Side-chain requirements of a nanobody directed at a Shewanella DUF3389 protein

The surface covered by the starting nanobody lay mostly along the N-terminal strand of the target, a DUF3389 family protein from an unclassified Shewanella. It extended to neighbouring strands and a nearby helix, mixing hydrophobic side chains with polar and basic ones. All structures and binding outcomes described here were computed rather than measured.

Target sequence (possibly one domain of the protein): MILNIPLGKIIITAHEVQVRLTSSGVVLQSYCEDLVLLPGPLLLADAGAVRWSLPLSQEAADVMLDVIGPQLLKR

Starting nanobody (VHH): QVQLVESGGGLVQAGGSLRLSCAASGSISSSSSMGWYRQAPGKQRELVAAIYSTGGAEYADSVKGRFTISRDNAKNTVYLQMNSLKPGDTAVYYCNLDQLRGSIEGDYWGQGTQVTVSS

Residues are numbered sequentially along each chain, without an antibody numbering scheme, and swaps always refer to the binder. In the starting model, the binder's Ser33 and Tyr37 hydrogen-bonded to target Asn4, while framework Leu47 rested on target Ile5 and Pro6. CDR2 reached from this stretch to the helix bearing target Val63. CDR3 covered target Ile2 and Ile11, and its acidic side chains paired with target Lys9 and Arg20.

Trial 1. Y52N was tried, and predicted binding dropped sharply. Tyr52, in CDR2, had lain against target Leu3 and Val63 while hydrogen-bonding to the backbone of target Asn4. The variant could not be placed reliably on the target. Asparagine can form hydrogen bonds, but probably lacked the reach and nonpolar surface to fill this space. The starting design was retained.

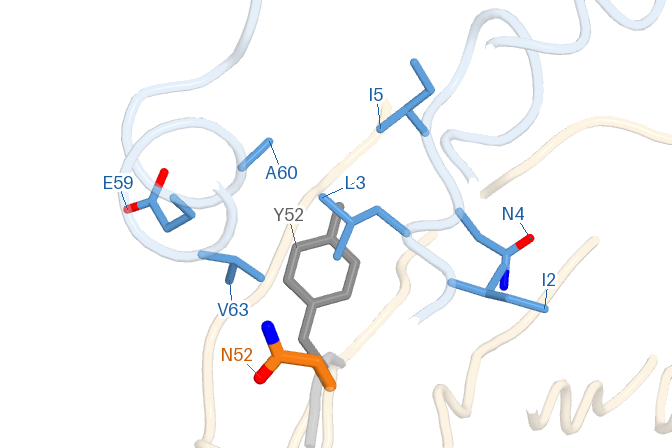
Y52N overlaid on the earlier pose near target Leu3, Asn4 and Val63, with the old side chain gray, the new one orange and target residues blue. Dashes in these pictures mark polar contacts in a single prediction; the text goes by what most predictions agree on, which may be fewer bonds.

Trial 2. With T54L, modelled binding stayed about where it was. Thr54, in CDR2, had only grazed target Met1, Val63 and Asp66. The binder now adopted a different pose, in which Leu54 lay against target Glu16, Gln29, Ser30 and Tyr31 and made a backbone hydrogen bond to Glu16. The result therefore said little about leucine at the original site, and the swap was not kept.

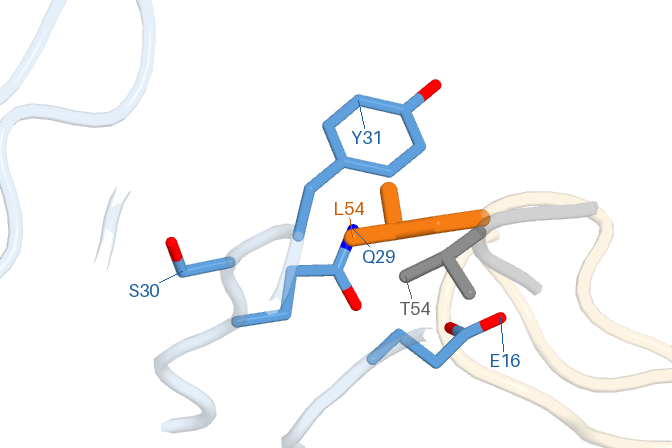
T54L beside target Glu16, Gln29, Ser30 and Tyr31, with the old binder overlaid on the new pose.

Trial 3. The S33L+Y52F+G56P+L100S combination severely compromised predicted affinity. It removed the hydroxyls of Ser33 and Tyr52, both hydrogen-bonded to target Asn4, and the leucine covering target Ile2 and Ile11. Proline also constrained the CDR2 backbone close to target Glu59. No dependable pose emerged, and any of these changes could have been responsible. The set was discarded.

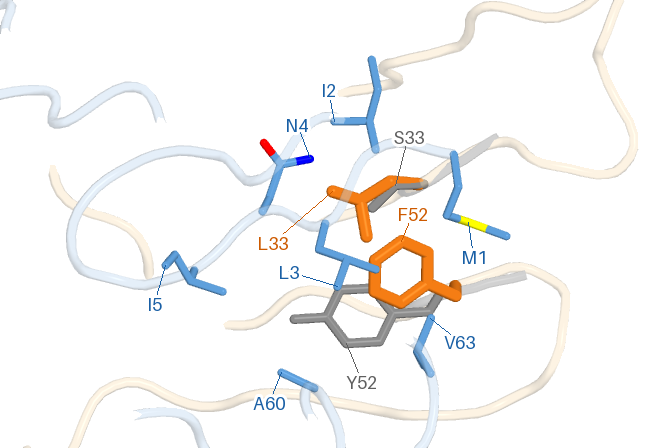
Y52F and S33L overlaid on the earlier pose, near target Ile2, Leu3, Asn4 and Val63.

Trial 4. Introduced into the best design so far, N96D greatly impaired computed binding. Asn96, at the base of CDR3, had only brushed target Asn4, so lost contacts did not explain why the variant had no convincing pose. One possibility was that another carboxylate crowded a region where Asp98, Glu105 and Asp107 already shared target Lys9. The swap was not adopted.

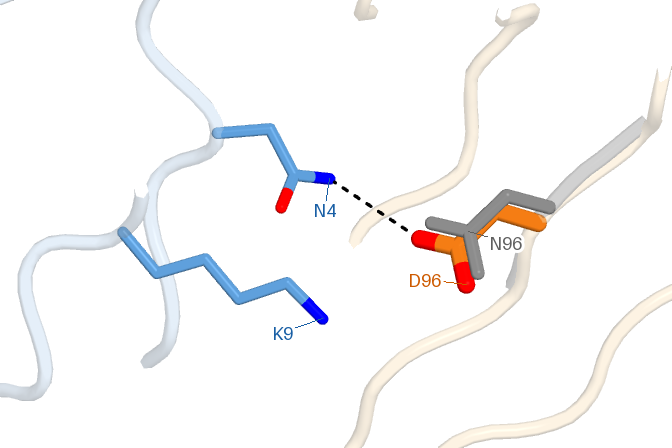
N96D beside target Asn4 and Lys9.

Trial 5. With Y52W, the binder was predicted to hold the target more firmly. Tryptophan preserved tyrosine's contacts with target Leu3 and Val63 and its hydrogen bond to the Asn4 backbone, and additionally reached target Glu59 and Ala60. Nearby, the binder's Thr54 settled against target Met1. The larger indole ring appeared to fill the space between strand and helix more completely while still offering a hydrogen-bond donor. This variant became the best design so far.

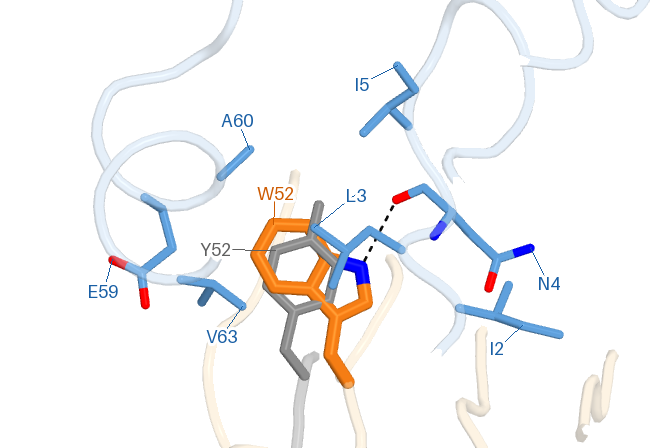
Y52W among target Leu3, Asn4, Glu59, Ala60 and Val63.

Trial 6. Relative to the best design so far, S53M+G56T+Y59V+D98Y was expected to bind far worse. The three CDR2 positions had made little or no contact, whereas Asp98 had touched target Ile2 and formed a salt bridge with Lys9. The variant found no reliable placement. Tyrosine may have been too bulky at position 98, although changes in CDR2 shape could also have mattered. None of the swaps was retained.

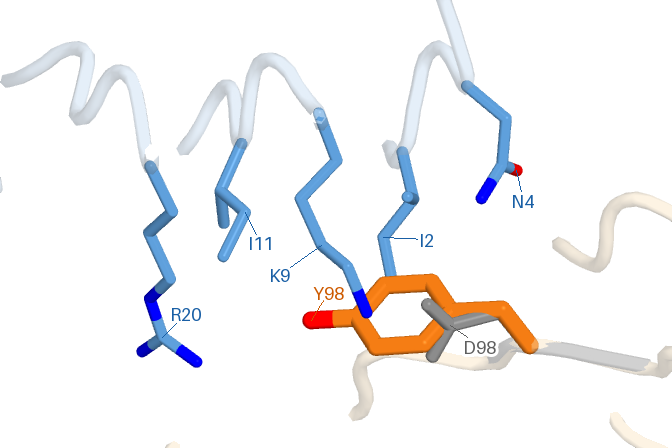
D98Y overlaid on the earlier pose, near target Ile2, Asn4 and Lys9.

Trial 7. When W52F+A57Y+E58K+D98F was tried, modelled binding fell steeply. Phenylalanine could not supply the hydrogen bond from Trp52 to target Asn4. Lysine reversed the charge of Glu58, which had lain on target Ile5 and Pro6 and hydrogen-bonded to target Ser57. Rings also replaced the peripheral Ala57 and the salt-bridging Asp98. Without a trustworthy pose these effects could not be separated, and the set was dropped.

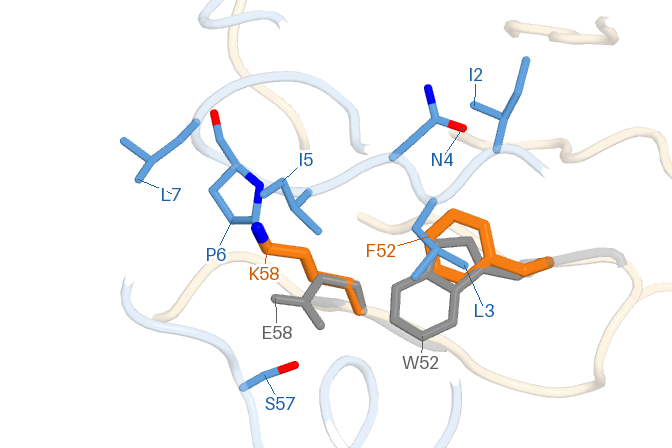
W52F and E58K overlaid on the earlier pose, near target Leu3, Asn4, Ile5, Pro6 and Ser57.

Trial 8. For W52D+Y59W+D98E+Q99T, computed binding went down markedly. Aspartate put a small, charged group where the indole had met target Leu3, Ala60 and Val63, close to the acidic target Glu59. This seemed the likeliest reason that no firm pose was found, since D98E conserved charge and the binder's Tyr59 and Gln99 had been marginal contacts. The swaps were not tested separately, and none was kept.

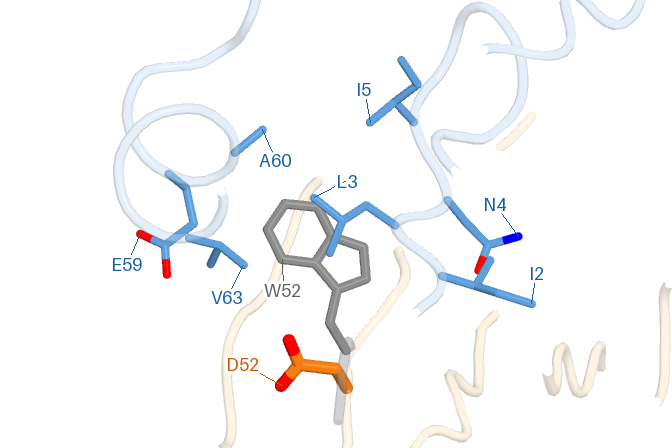
W52D overlaid on the earlier pose, among target Leu3, Glu59, Ala60 and Val63.

Trial 9. The D98A swap left predicted affinity essentially intact. Alanine still touched target Ile2 but gave up the salt bridge to Lys9. Meanwhile, the binder's Asn96 gained a hydrogen bond to target Asn4, and Leu47 closed against the same residue. The charge at position 98 thus appeared dispensable, perhaps because these contacts compensated and other acids still served Lys9. The design carrying Y52W alone remained the reference.

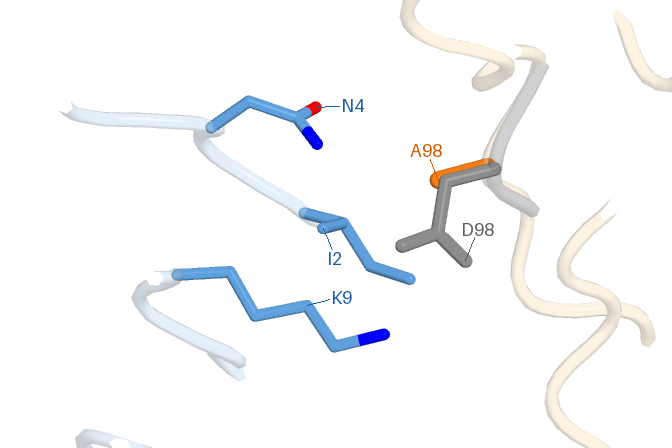
D98A beside target Ile2, Asn4 and Lys9.

Trial 10. Placed in the best design so far, A57M+Y59F+N96D+D98A boosted modelled binding. Asp96 hydrogen-bonded to target Asn4 and formed a salt bridge with Lys9, while Ala98 lay against target Ile2 and Lys9. The binder's Leu47 gained contact with Asn4, and Glu105 lost its bridge to Lys9. Met57, like the alanine before it, merely skimmed target Glu59, and Phe59 made no consistent contact.

The contrast with trial 4 suggested that an acid at position 96 was useful once the acid at 98 had gone. However, Trp52 and the two new CDR2 swaps also distinguished these variants, so this remained an inference. All four swaps were carried forward.

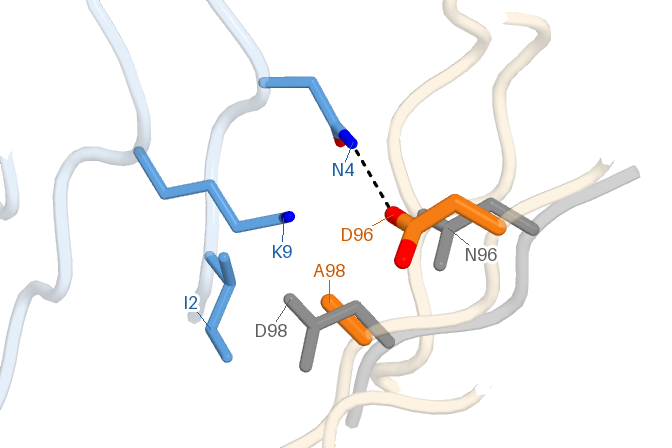
D98A and N96D beside target Ile2, Asn4 and Lys9.

Trial 11. With T54S+D96E+E105N+D107N, the binder was predicted to hold the target much less firmly. Neutral amides replaced the carboxylates linking Glu105 to target Arg20 and Asp107 to target Lys9. Serine lacked the methyl group of Thr54, which had touched target Met1 and Val63, whereas D96E preserved charge. No credible pose was obtained, plausibly because of the lost salt bridges, and the set was rejected.

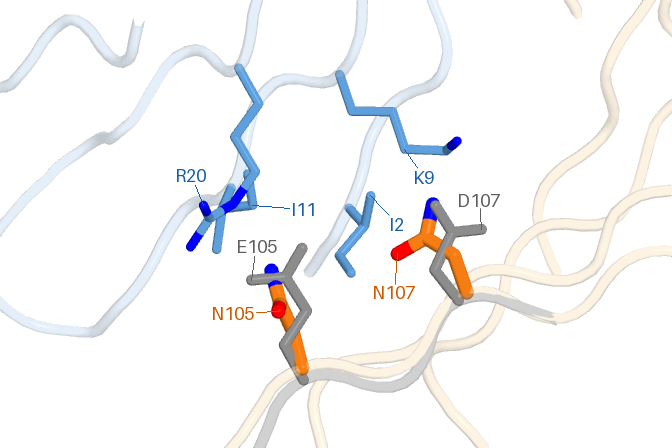
E105N and D107N overlaid on the earlier pose, near target Lys9 and Arg20.

Trial 12. Compared with the best design so far, S33N+A98V+E105D+D107W was expected to bind much more weakly. It enlarged Ser33, by then hydrogen-bonded to the backbone of target Ile2, and Ala98, which sat against target Ile2 and Lys9. It also shortened the acid facing target Arg20 and replaced a partner of Lys9 with a bulky neutral ring. Crowding or poorer charge pairing might have explained the uncertain placement. Nothing was carried forward.

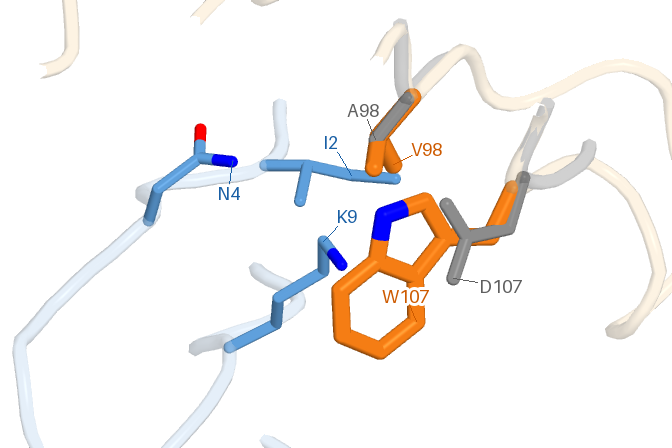
D107W and A98V overlaid on the earlier pose, near target Ile2, Asn4 and Lys9.

Trial 13. S33N+M57A+E105D+D107E was tried next, and computed binding declined steeply. Both acids kept their charge but changed length, which may have misaligned them with target Arg20 and Lys9. Asparagine again enlarged position 33 beside the target strand, while M57A undid a swap at a marginal contact. No dependable pose resulted, and the set was abandoned. S33N and E105D, shared with trial 12, were both suspects, but neither was isolated.

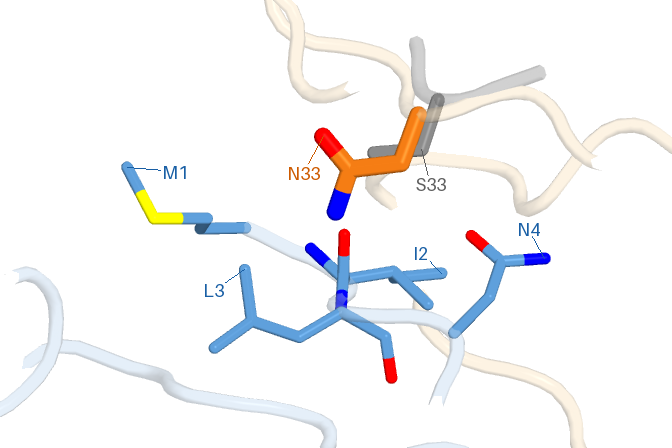
S33N overlaid on the earlier pose, near target Met1, Ile2, Leu3 and Asn4.

Trial 14. Under D96S+A98Q+E105Y+D107P, predicted binding went down substantially. The swaps stripped CDR3 of every acid that had paired with target Lys9 or Arg20, put a longer polar side chain against target Ile2, and introduced a proline into the loop. The model could not settle on a pose, consistent with a need for negative charge opposite this basic patch. The variant was set aside.

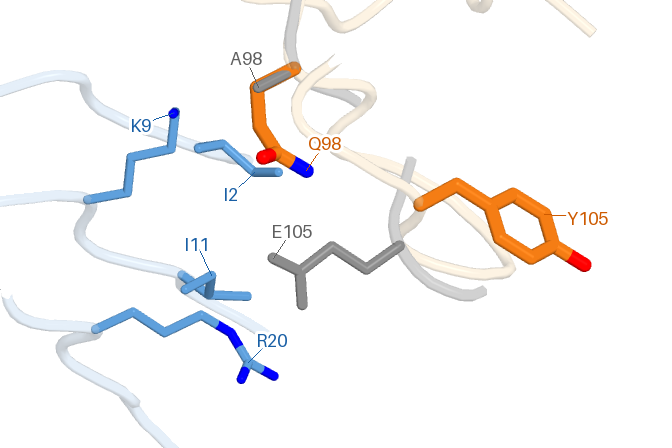
A98Q and E105Y overlaid on the earlier pose, near target Ile2, Lys9, Ile11 and Arg20.

Trial 15. The S33V+W52V+S53I+E58W combination heavily compromised modelled affinity. Valine offered neither the hydroxyl of Ser33 nor the broad ring and donor of Trp52, while tryptophan displaced the acid that had bonded to target Ser57. Ser53 had only grazed target Met1. No reliable complex was obtained, suggesting that hydrophobic side chains could not simply stand in for these hydrogen-bonding ones. The swaps were discarded.

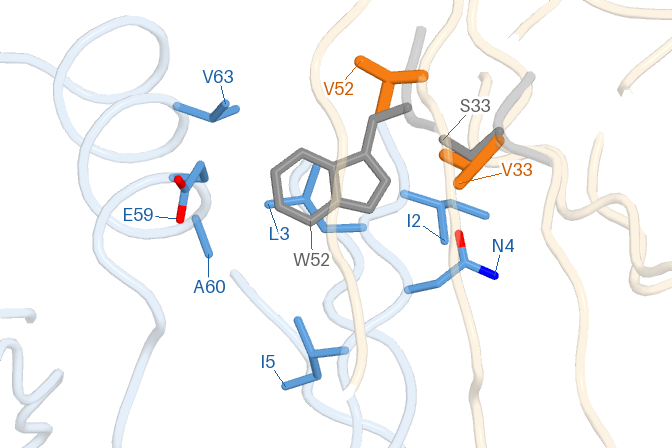
W52V and S33V overlaid on the earlier pose, near target Ile2, Leu3, Asn4 and Val63.

Trial 16. Added to the best design so far, W52F+L100D+E105S+D107L severely impaired computed binding. Position 52 lost its donor to the target Asn4 backbone, a charge replaced the leucine on target Ile2, and the acids at 105 and 107 were removed from target Arg20 and Lys9. With several parts of the interface disturbed, the lack of a convincing pose could not be traced to one swap. None was kept.

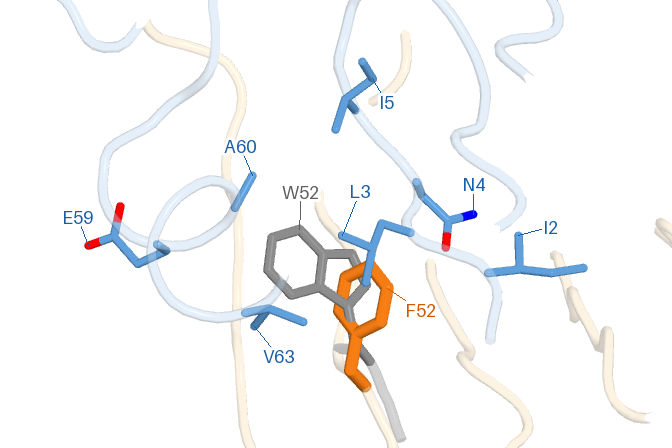
W52F overlaid on the earlier pose, near target Leu3, Asn4, Ala60 and Val63.

Trial 17. With S33R+T54D+E58D+D96E, the binder's predicted hold on the target was far weaker. Arginine was much larger than the serine beside target Ile2, and Asp54 brought charge to the nonpolar target Met1 and Val63. The shorter Asp58 may not have reached target Ser57, while Glu96 lengthened the acid facing target Asn4 and Lys9. The pose was again unresolved, leaving the cause open, and the set was not adopted.

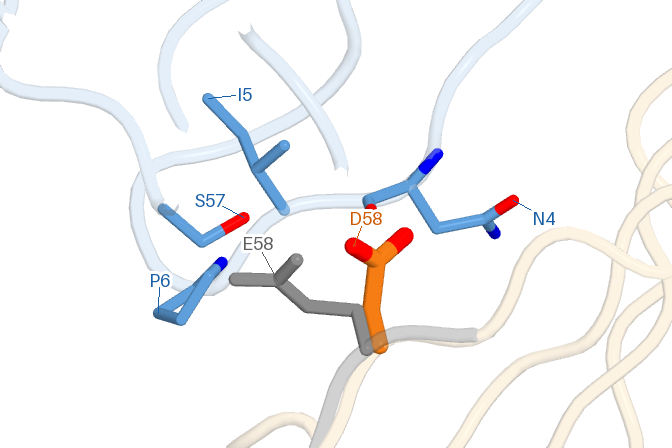
E58D overlaid on the earlier pose, near target Ile5, Pro6 and Ser57.

Trial 18. Relative to the best design so far, S31N+D96E+I104R+G106Y was expected to bind better. Glu96 preserved the hydrogen bond to target Asn4 and the salt bridge to Lys9, so D96E alone was unlikely to explain trials 11 and 17. Positions 31, 104 and 106 made no consistent target contact before or after. Elsewhere, the binder's Ser33 moved its hydrogen bond from the target Ile2 backbone to Asn4, Leu100 reached target Met1, and Glu105 regained Lys9. These adjustments may have accounted for the gain, but no single swap could be credited. All four were kept.

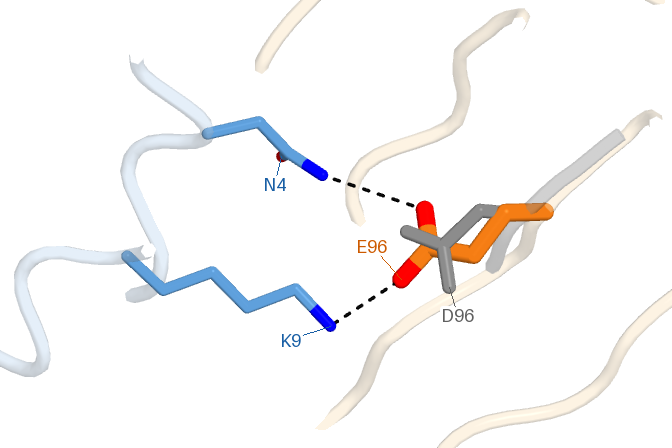
D96E beside target Asn4 and Lys9.

The design from trial 18 was the best overall, with a confidently modelled interface and far better predicted binding than the start. It carried S31N+Y52W+A57M+Y59F+N96E+D98A+I104R+G106Y.

Final sequence: QVQLVESGGGLVQAGGSLRLSCAASGSISSNSSMGWYRQAPGKQRELVAAIWSTGGMEFADSVKGRFTISRDNAKNTVYLQMNSLKPGDTAVYYCELAQLRGSREYDYWGQGTQVTVSS

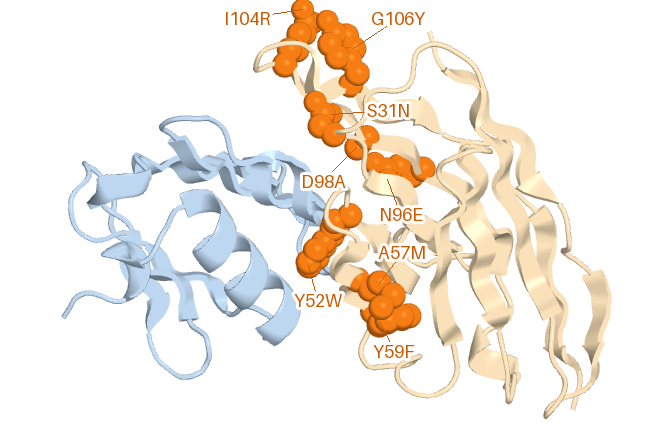
The final complex, with the target pale blue, the binder pale orange and side chains that differ from the start shown as orange spheres.

Taken together, the predictions favored a large aromatic hydrogen-bond donor at binder position 52, where tryptophan spanned target Leu3 and the helix and bonded to the Asn4 backbone. This was the only improvement isolated to one swap. Target Asn4 was also held by the binder's polar Ser33, Tyr37 and Glu96, with Leu47 and Ala50 alongside. Glu58 covered target Ile5 and Pro6 and bonded to Ser57, while Thr54, Ala98 and Leu100 supplied nonpolar contact across target Met1, Ile2 and Ile11.

Opposite target Lys9 and Arg20, the predictions favored acids at binder positions 96, 105 and 107, with aspartate or glutamate at 96 accompanied by a small neutral residue at 98. They argued against shrinking position 52 or removing its donor, enlarging 33, placing bulk at 98, holding acids at both 96 and 98, and neutralizing 105 and 107. Most of these cautions came from combined swaps and were correspondingly tentative.